# Fitting a nanobody to a phage gp6-like head-tail connector protein

The surface that the nanobody covered on its target, a phage gp6-like head-tail connector protein from Rhizobium rhizogenes, comprised the N-terminal loop and neighbouring helices, where acidic and hydrophobic side chains lay close together. All structures and binding effects described here were computed, not measured.

Target sequence: MLDPIDLVTLEAAKRRLRILHDDEDDSIQDMVTEASAAIIDYVKLDDDELAALSGIQQHTARLACLNLVKWLYNDKDGQLGVKVASGYLPESVTMGLHRIRMPALA

Starting nanobody: QVQLVESGGGLVQAGGSLRLSCAASGSVSSIYSMGWYRQAPGKQRDFLAVIYSGGSTNYADSVKGRFTISRDNAKNTAYLQMNSLKVEDTAVYYCAASLQDDPFKRYWGQGTQVTVSS

A model of the two together, with the target as the first chain:
Amino acid sequence: MLDPIDLVTLEAAKRRLRILHDDEDDSIQDMVTEASAAIIDYVKLDDDELAALSGIQQHTARLACLNLVKWLYNDKDGQLGVKVASGYLPESVTMGLHRIRMPALA
Amino acid sequence: QVQLVESGGGLVQAGGSLRLSCAASGSVSSIYSMGWYRQAPGKQRDFLAVIYSGGSTNYADSVKGRFTISRDNAKNTAYLQMNSLKVEDTAVYYCAASLQDDPFKRYWGQGTQVTVSS
């Protein structure tokens, strides 16, 4: 069951994209949710672990999420969206996430 | 800090309707999202619906078309209108909220029981 935990707000995403109108709010909110899910899946943390992240770690996750939203927003033919759905994240998004990624416990 | 109190649960026959309410108090001006979840005995908690401060909504596929989330900003209250209820909808229903300044943390209500009889 998909649980829409959002790492950033719609307003933060619109500020990053420099969008001042509301015409694309539903679409941008969907991108925020998709990007957040991809980041959470990449770092493999549950709710309690996410809430326990340090301020610096949370900031890093927010920046990664905003970068991914920017990539999705500029993805005119949808090819990045297909790759993200299959588990791919651009290196510019994953660069700082190594510091918070938890190895799977055996 | 936000506190959430659910109400409106109860016993209903299959095919019937219920409306759940979730009243928020505390730092309500900073609420980013309010959502509804449910948990049946022995199962994981399932997402049902979410409404964002800008009015956008999203639904789980299992309830799309039957359940409608809405909010009354003046009362800081979210509602879940549940129609065409089935026995499988029997669960404890939870309200959740997130805040704009700390979206990594969710606040939960204590839950309200919904029982659908055949």

Numbering is sequential along each chain, not by antibody convention. In the starting model, the binder's Phe104, in the third binding loop (CDR3), occupied a pocket formed by target Leu7, Leu50, Leu53, Gln58, Ala61 and Arg62. Binder Arg106 formed salt bridges with target Asp3 and Asp47, while binder Tyr32, Tyr37, Phe47 and Tyr52 lined the N-terminal loop.

Each mutant was made from, and compared with, the best binder so far, called the template.

## Methionine in place of Tyr32, tryptophan in place of Phe104

With Met32 and Trp104, the mutant came out far behind in the prediction and could not be placed reliably on the target. In CDR1, Tyr32 had touched target Thr9 and hydrogen-bonded to Gln29 and the Leu10 backbone. Losing its hydroxyl, crowding the Phe104 pocket, or both may have been responsible.

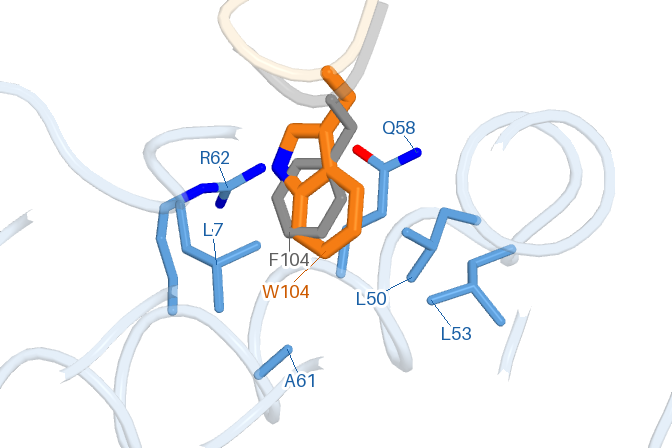
Tryptophan (orange) in place of Phe104 (gray), among target residues (blue) including Leu7, Leu50 and Leu53. Here and below, any dashes link polar atoms that lie close in one sampled model; the description keeps to bonds found in a majority of the models.

## Isoleucine in place of Ser56

The Ile56 mutant came out ahead in the prediction and became the template. In CDR2, serine had hydrogen-bonded to target Asp26, whereas isoleucine lay against Asp25, Asp26 and Gln29. Even polar side chains offer carbon atoms for packing, and the broader contact probably outweighed the lost bond.

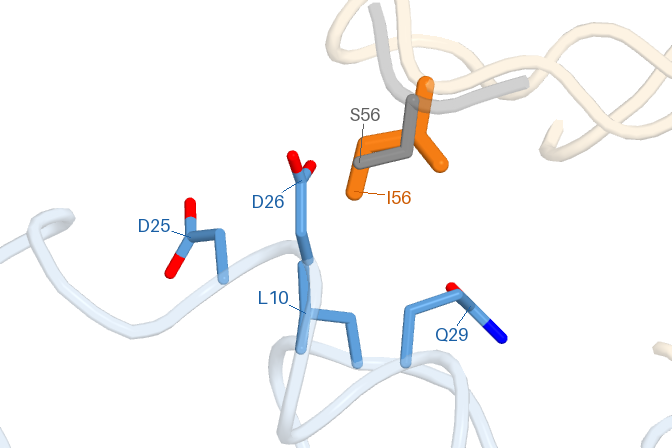
Isoleucine in place of Ser56, with target Leu10, Asp25, Asp26 and Gln29.

## Arginine in place of Tyr32, lysine in place of Ser53

The prediction put Arg32 with Lys53 far behind, leaving the binding mode uncertain. Ser53 in CDR2 had made no consistent contact, so disruption of the Tyr32 hydrogen bonds was a plausible cause, although the lysine's bulk or charge could also have interfered.

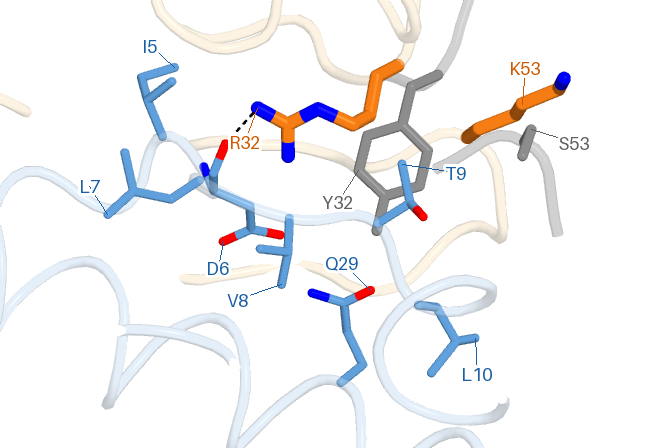
Arginine in place of Tyr32 and lysine in place of Ser53, with target Ile5 through Leu10 and Gln29.

## Glutamate in place of both Asn58 and Asp101

The double glutamate mutant came out far behind, with no dependable model of the complex. Asn58 in CDR2 had rested against target Met1, while Asp101 in CDR3 had no regular partner. Glu58 may have been repelled by the target's nearby aspartates, but it was not tested alone.

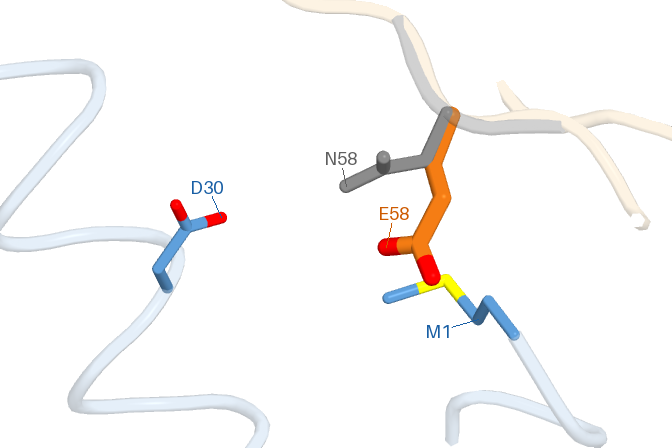
Glutamate in place of Asn58, overlaid on the template's pose beside target Met1 and Asp30.

## Lysine in place of Arg106

Lys106 left the mutant far behind in the prediction, without a trustworthy orientation. Arginine had paired with target Asp3 and Asp47 while lying against Ile5. Lysine kept the charge, which suggested that arginine's reach and broad, hydrogen-bonding guanidinium group also mattered.

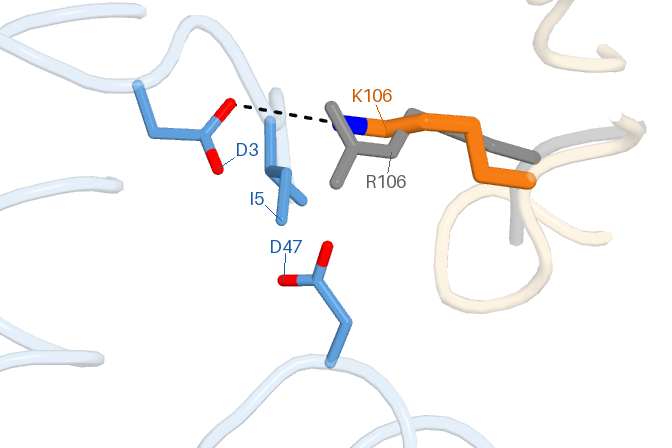
Lysine in place of Arg106, with target Asp3, Ile5 and Asp47.

## Isoleucine in place of Arg106

The Ile106 mutant also came out far behind and gave no reliable complex. A hydrophobic side chain might have suited target Ile5, but it could not replace the salt bridges to Asp3 and Asp47.

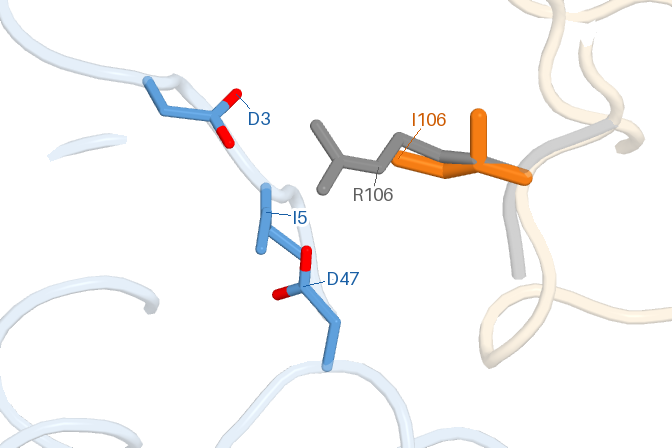
Isoleucine in place of Arg106, overlaid on the template's pose beside target Asp3, Ile5 and Asp47.

## Valine in place of Ile56, tyrosine in place of Arg106

Together, Val56 and Tyr106 fell far behind in the prediction, and their contacts could not be assigned. Valine offered less packing surface, and tyrosine lacked arginine's charge. The preceding mutants made the loss of arginine the likelier cause.

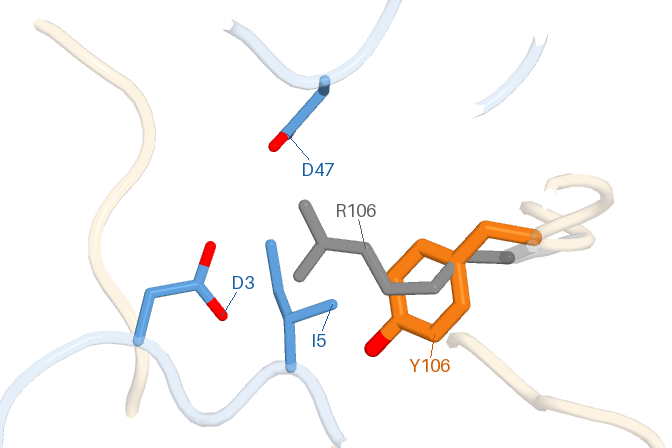
Tyrosine in place of Arg106, overlaid on the template's pose beside target Asp3, Ile5 and Asp47.

## Serine in place of Gly54, lysine in place of Asn58

Ser54 with Lys58 came out ahead, and both CDR2 substitutions entered the template. Lys58 kept the contact with target Met1 and added salt bridges to Asp26 and Asp30. Ser54 grazed target Leu10, where glycine had made no steady contact, while binder Phe47 lost contact with target Leu2. Charge pairing was a plausible explanation, but the comparison did not separate the substitutions.

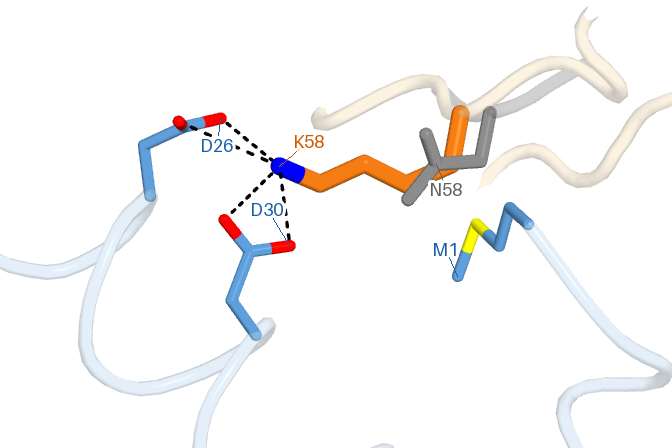
Lysine in place of Asn58, with target Met1, Asp26 and Asp30.

## Glutamine in place of Asp102, leucine in place of Pro103

The prediction placed Gln102 with Leu103 ahead, and this CDR3 pair was carried forward. Proline had touched only target Leu7, whereas leucine extended along Asp6, Leu7, Val8 and Thr9. Position 102 lost a faint contact with target Gln58, and binder Phe104 gained a backbone-to-backbone hydrogen bond with target Ala51. Wider packing, a freer backbone and less negative charge could each have helped.

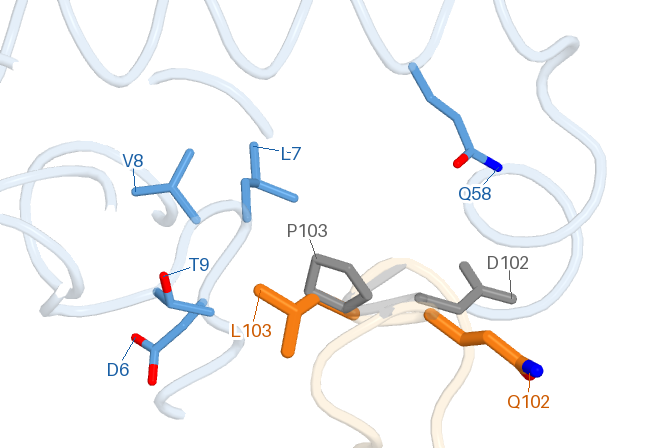
Leucine in place of Pro103 and glutamine in place of Asp102, with target Asp6 through Thr9 and Gln58.

## Threonine in place of Tyr52

Thr52 came out behind in the prediction. The CDR2 tyrosine had hydrogen-bonded to target Asp6 and lain against Asp6 and Gln29. Threonine, apparently too short, only brushed Gln29. Binder Val50 also lost its contact with target Pro4, and binder Lys58 its salt bridge to target Asp26.

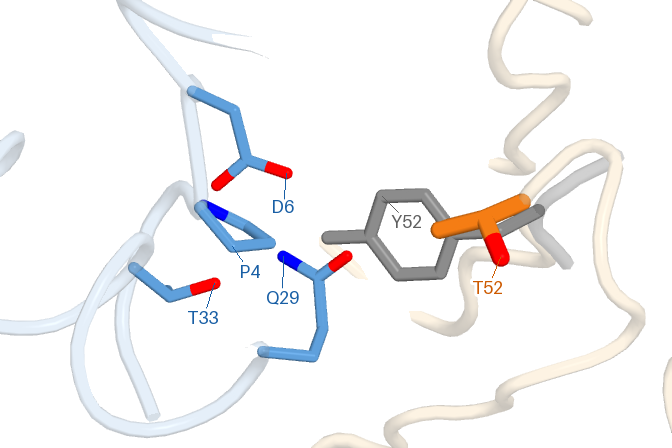
Threonine in place of Tyr52, with target Pro4, Asp6, Gln29 and Thr33.

## Arginine in place of Lys58, lysine in place of Tyr59

With Arg58 and Lys59, the mutant came out about level, and the template was retained. Arginine preserved lysine's contacts and added a hydrogen bond to the backbone of target Asp26. Position 59 scarcely reached target Met1 with either side chain, consistent with a peripheral role.

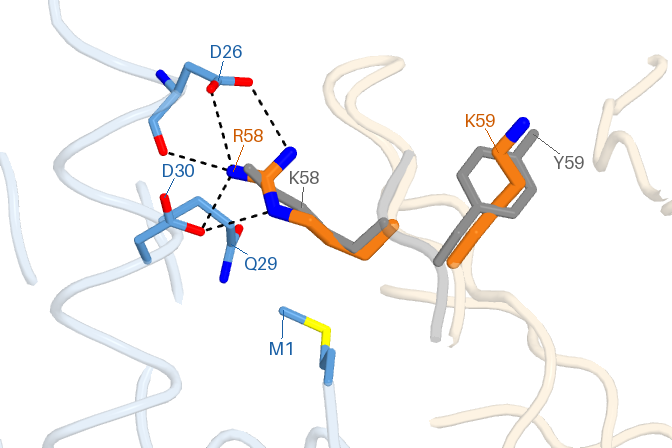
Arginine in place of Lys58 and lysine in place of Tyr59, with target Met1, Asp26, Gln29 and Asp30.

## Tyrosine in place of Lys58, tryptophan in place of Phe104

The prediction put Tyr58 with Trp104 behind. Tyr58 exchanged the salt bridges for hydrogen bonds to target Asp30. Trp104 stayed in the pocket and bonded to the backbone of target Leu7, but lost the Arg62 contact and the Ala51 bond. Its binder neighbours Leu103 and Lys105 also lost contacts, suggesting that the larger ring shifted the loop, though neither substitution was isolated.

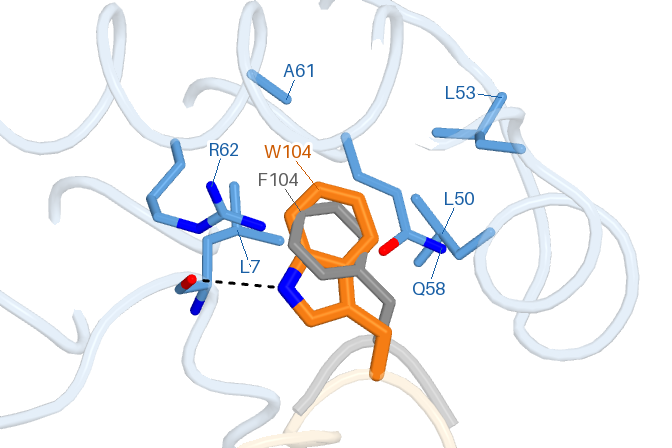
Tryptophan in place of Phe104, with target Leu7, Leu50, Leu53, Gln58, Ala61 and Arg62.

## Threonine in place of Ser98, glutamate in place of Gln100

Thr98 with Glu100 came out roughly even and was not adopted. Before and after, position 98 had no consistent partner and position 100 only skimmed target Thr9, so these CDR3 side chains probably contributed little.

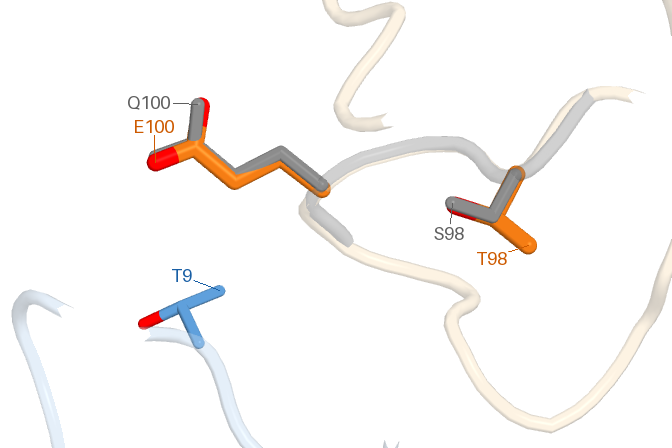
Glutamate in place of Gln100 and threonine in place of Ser98, with target Thr9.

## Asparagine in place of Lys58

Restoring Asn58 left the prediction about level, and the template kept lysine. Asparagine retained the contact with target Met1 and replaced the salt bridges with a hydrogen bond to Asp30. Those bridges therefore appeared dispensable here, a reason not to credit the earlier gain to lysine alone.

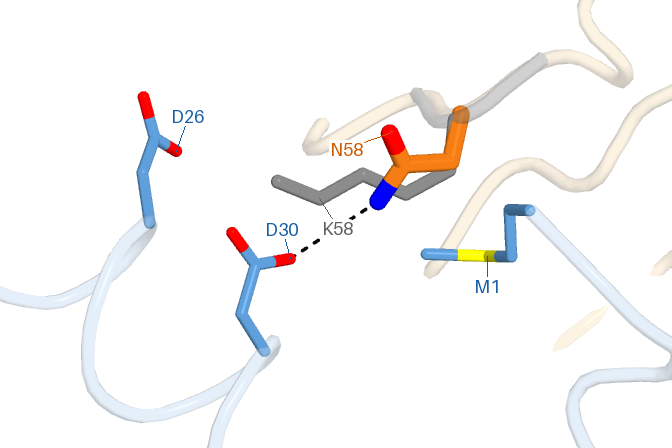
Asparagine in place of Lys58, with target Met1, Asp26 and Asp30.

## Tyrosine in place of Phe104, methionine in place of Lys105

The mutant carrying Tyr104 and Met105 came out far behind, its placement unresolved. Phe104 had filled the pocket while Lys105 leaned against target Ala51. From this result alone, either substitution could have been responsible.

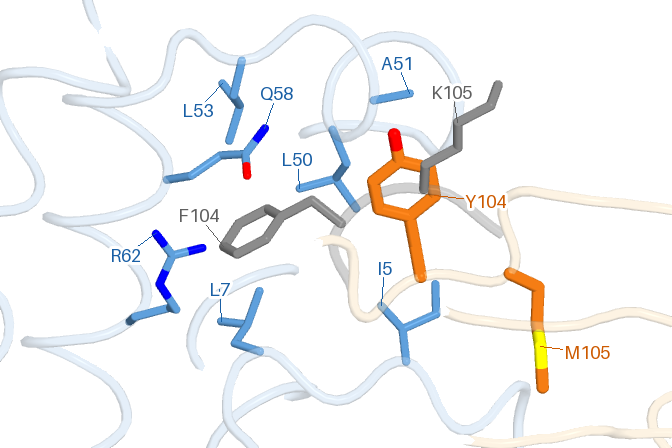
Tyrosine in place of Phe104 and methionine in place of Lys105, with target residues including Leu7, Leu50 and Ala51.

## Tyrosine in place of Phe104

Tyr104 alone came out about level in the prediction and was not carried forward. It kept most pocket contacts and traded the bond to target Ala51 for hydrogen bonds to the backbones of Leu7 and Arg62. This implicated Met105, alone or combined with tyrosine, in the preceding loss.

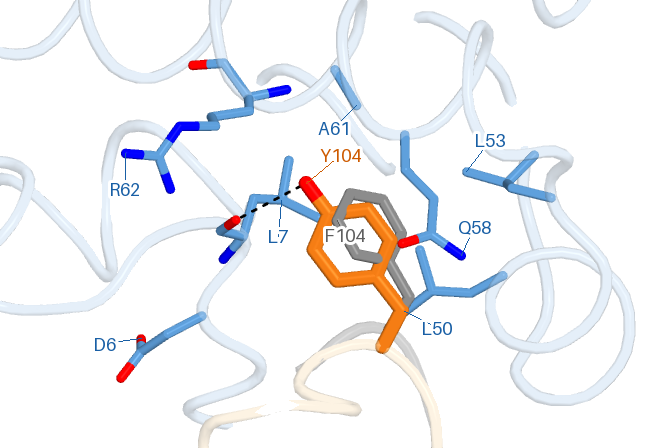
Tyrosine in place of Phe104, with target residues including Leu7, Leu50, Leu53 and Arg62.

## Arginine in place of Lys58, serine in place of Phe104

Arg58 with Ser104 fell far behind, and no convincing complex emerged. Because Arg58 had been tolerated earlier, the likelier cause was serine, too small and polar to replace a ring among the target's leucines.

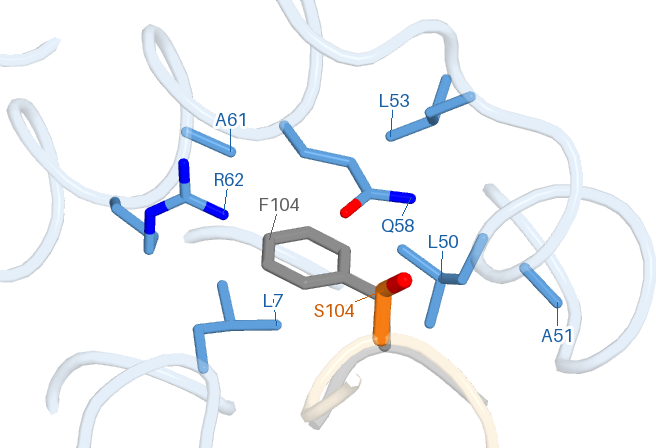
Serine in place of Phe104, overlaid on the template's pose among target residues including Leu7, Leu50 and Leu53.

## Alanine in place of Arg106

Ala106 came out behind in the prediction. It lost the salt bridges and hardly reached target Ile5. Binder Tyr37 and Phe104 lost their hydrogen bonds to target Asp3 and Ala51, respectively, and new bonds from binder Tyr52 and Lys58 apparently did not compensate. The contacts did not explain why alanine cost less than lysine or isoleucine had in an earlier template.

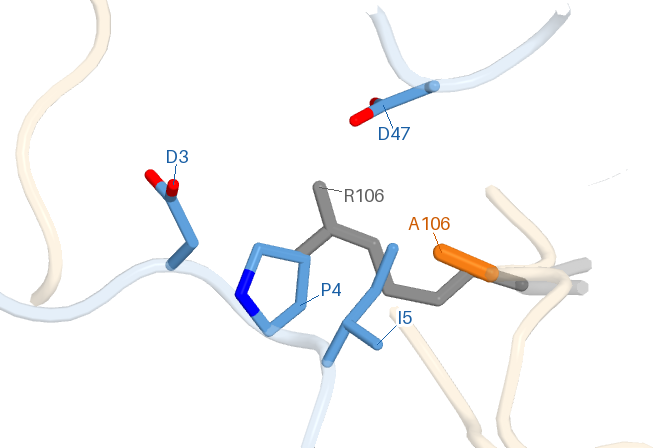
Alanine in place of Arg106, with target Asp3, Pro4, Ile5 and Asp47.

## The resulting nanobody

The best design combined Ser54, Ile56, Lys58, Gln102 and Leu103. It came out far ahead of the starting nanobody in the prediction, with a confidently modelled interface.

Final sequence: QVQLVESGGGLVQAGGSLRLSCAASGSVSSIYSMGWYRQAPGKQRDFLAVIYSSGITKYADSVKGRFTISRDNAKNTAYLQMNSLKVEDTAVYYCAASLQDQLFKRYWGQGTQVTVSS

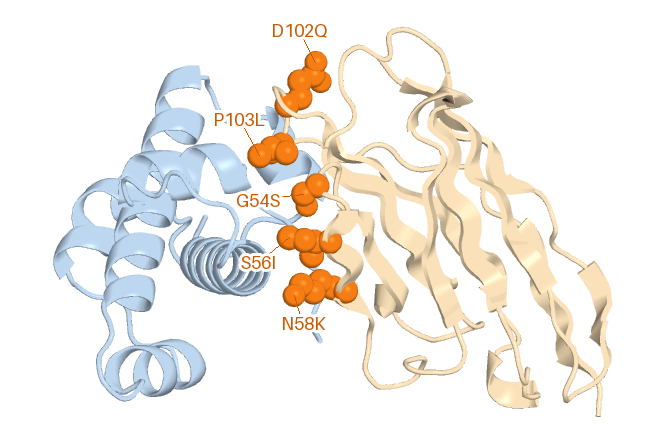
The final complex, with the target pale blue, the binder pale orange and the substituted side chains as orange spheres.

## What this target wanted from a binder

The predictions favored an interface built on binder Phe104, or a tyrosine there, in the leucine-lined pocket, and Arg106 between target Asp3 and Asp47. They also favored keeping the binder's hydrogen-bonding Tyr52 and probably Tyr32, which was never changed alone. Its framework residues Tyr37, Phe47 and Val50 contacted the target's N-terminal loop but went untested.

Broader packing was favored through isoleucine at binder position 56 and, together with Gln102, leucine at 103. Position 58 accepted lysine, arginine or asparagine, all able to donate hydrogen bonds to the acidic helix.

The predictions argued against replacing Arg106 or shortening Tyr52. On the weaker evidence of paired substitutions, they also disfavored glutamate at 58, serine or tryptophan at 104, and methionine at 105.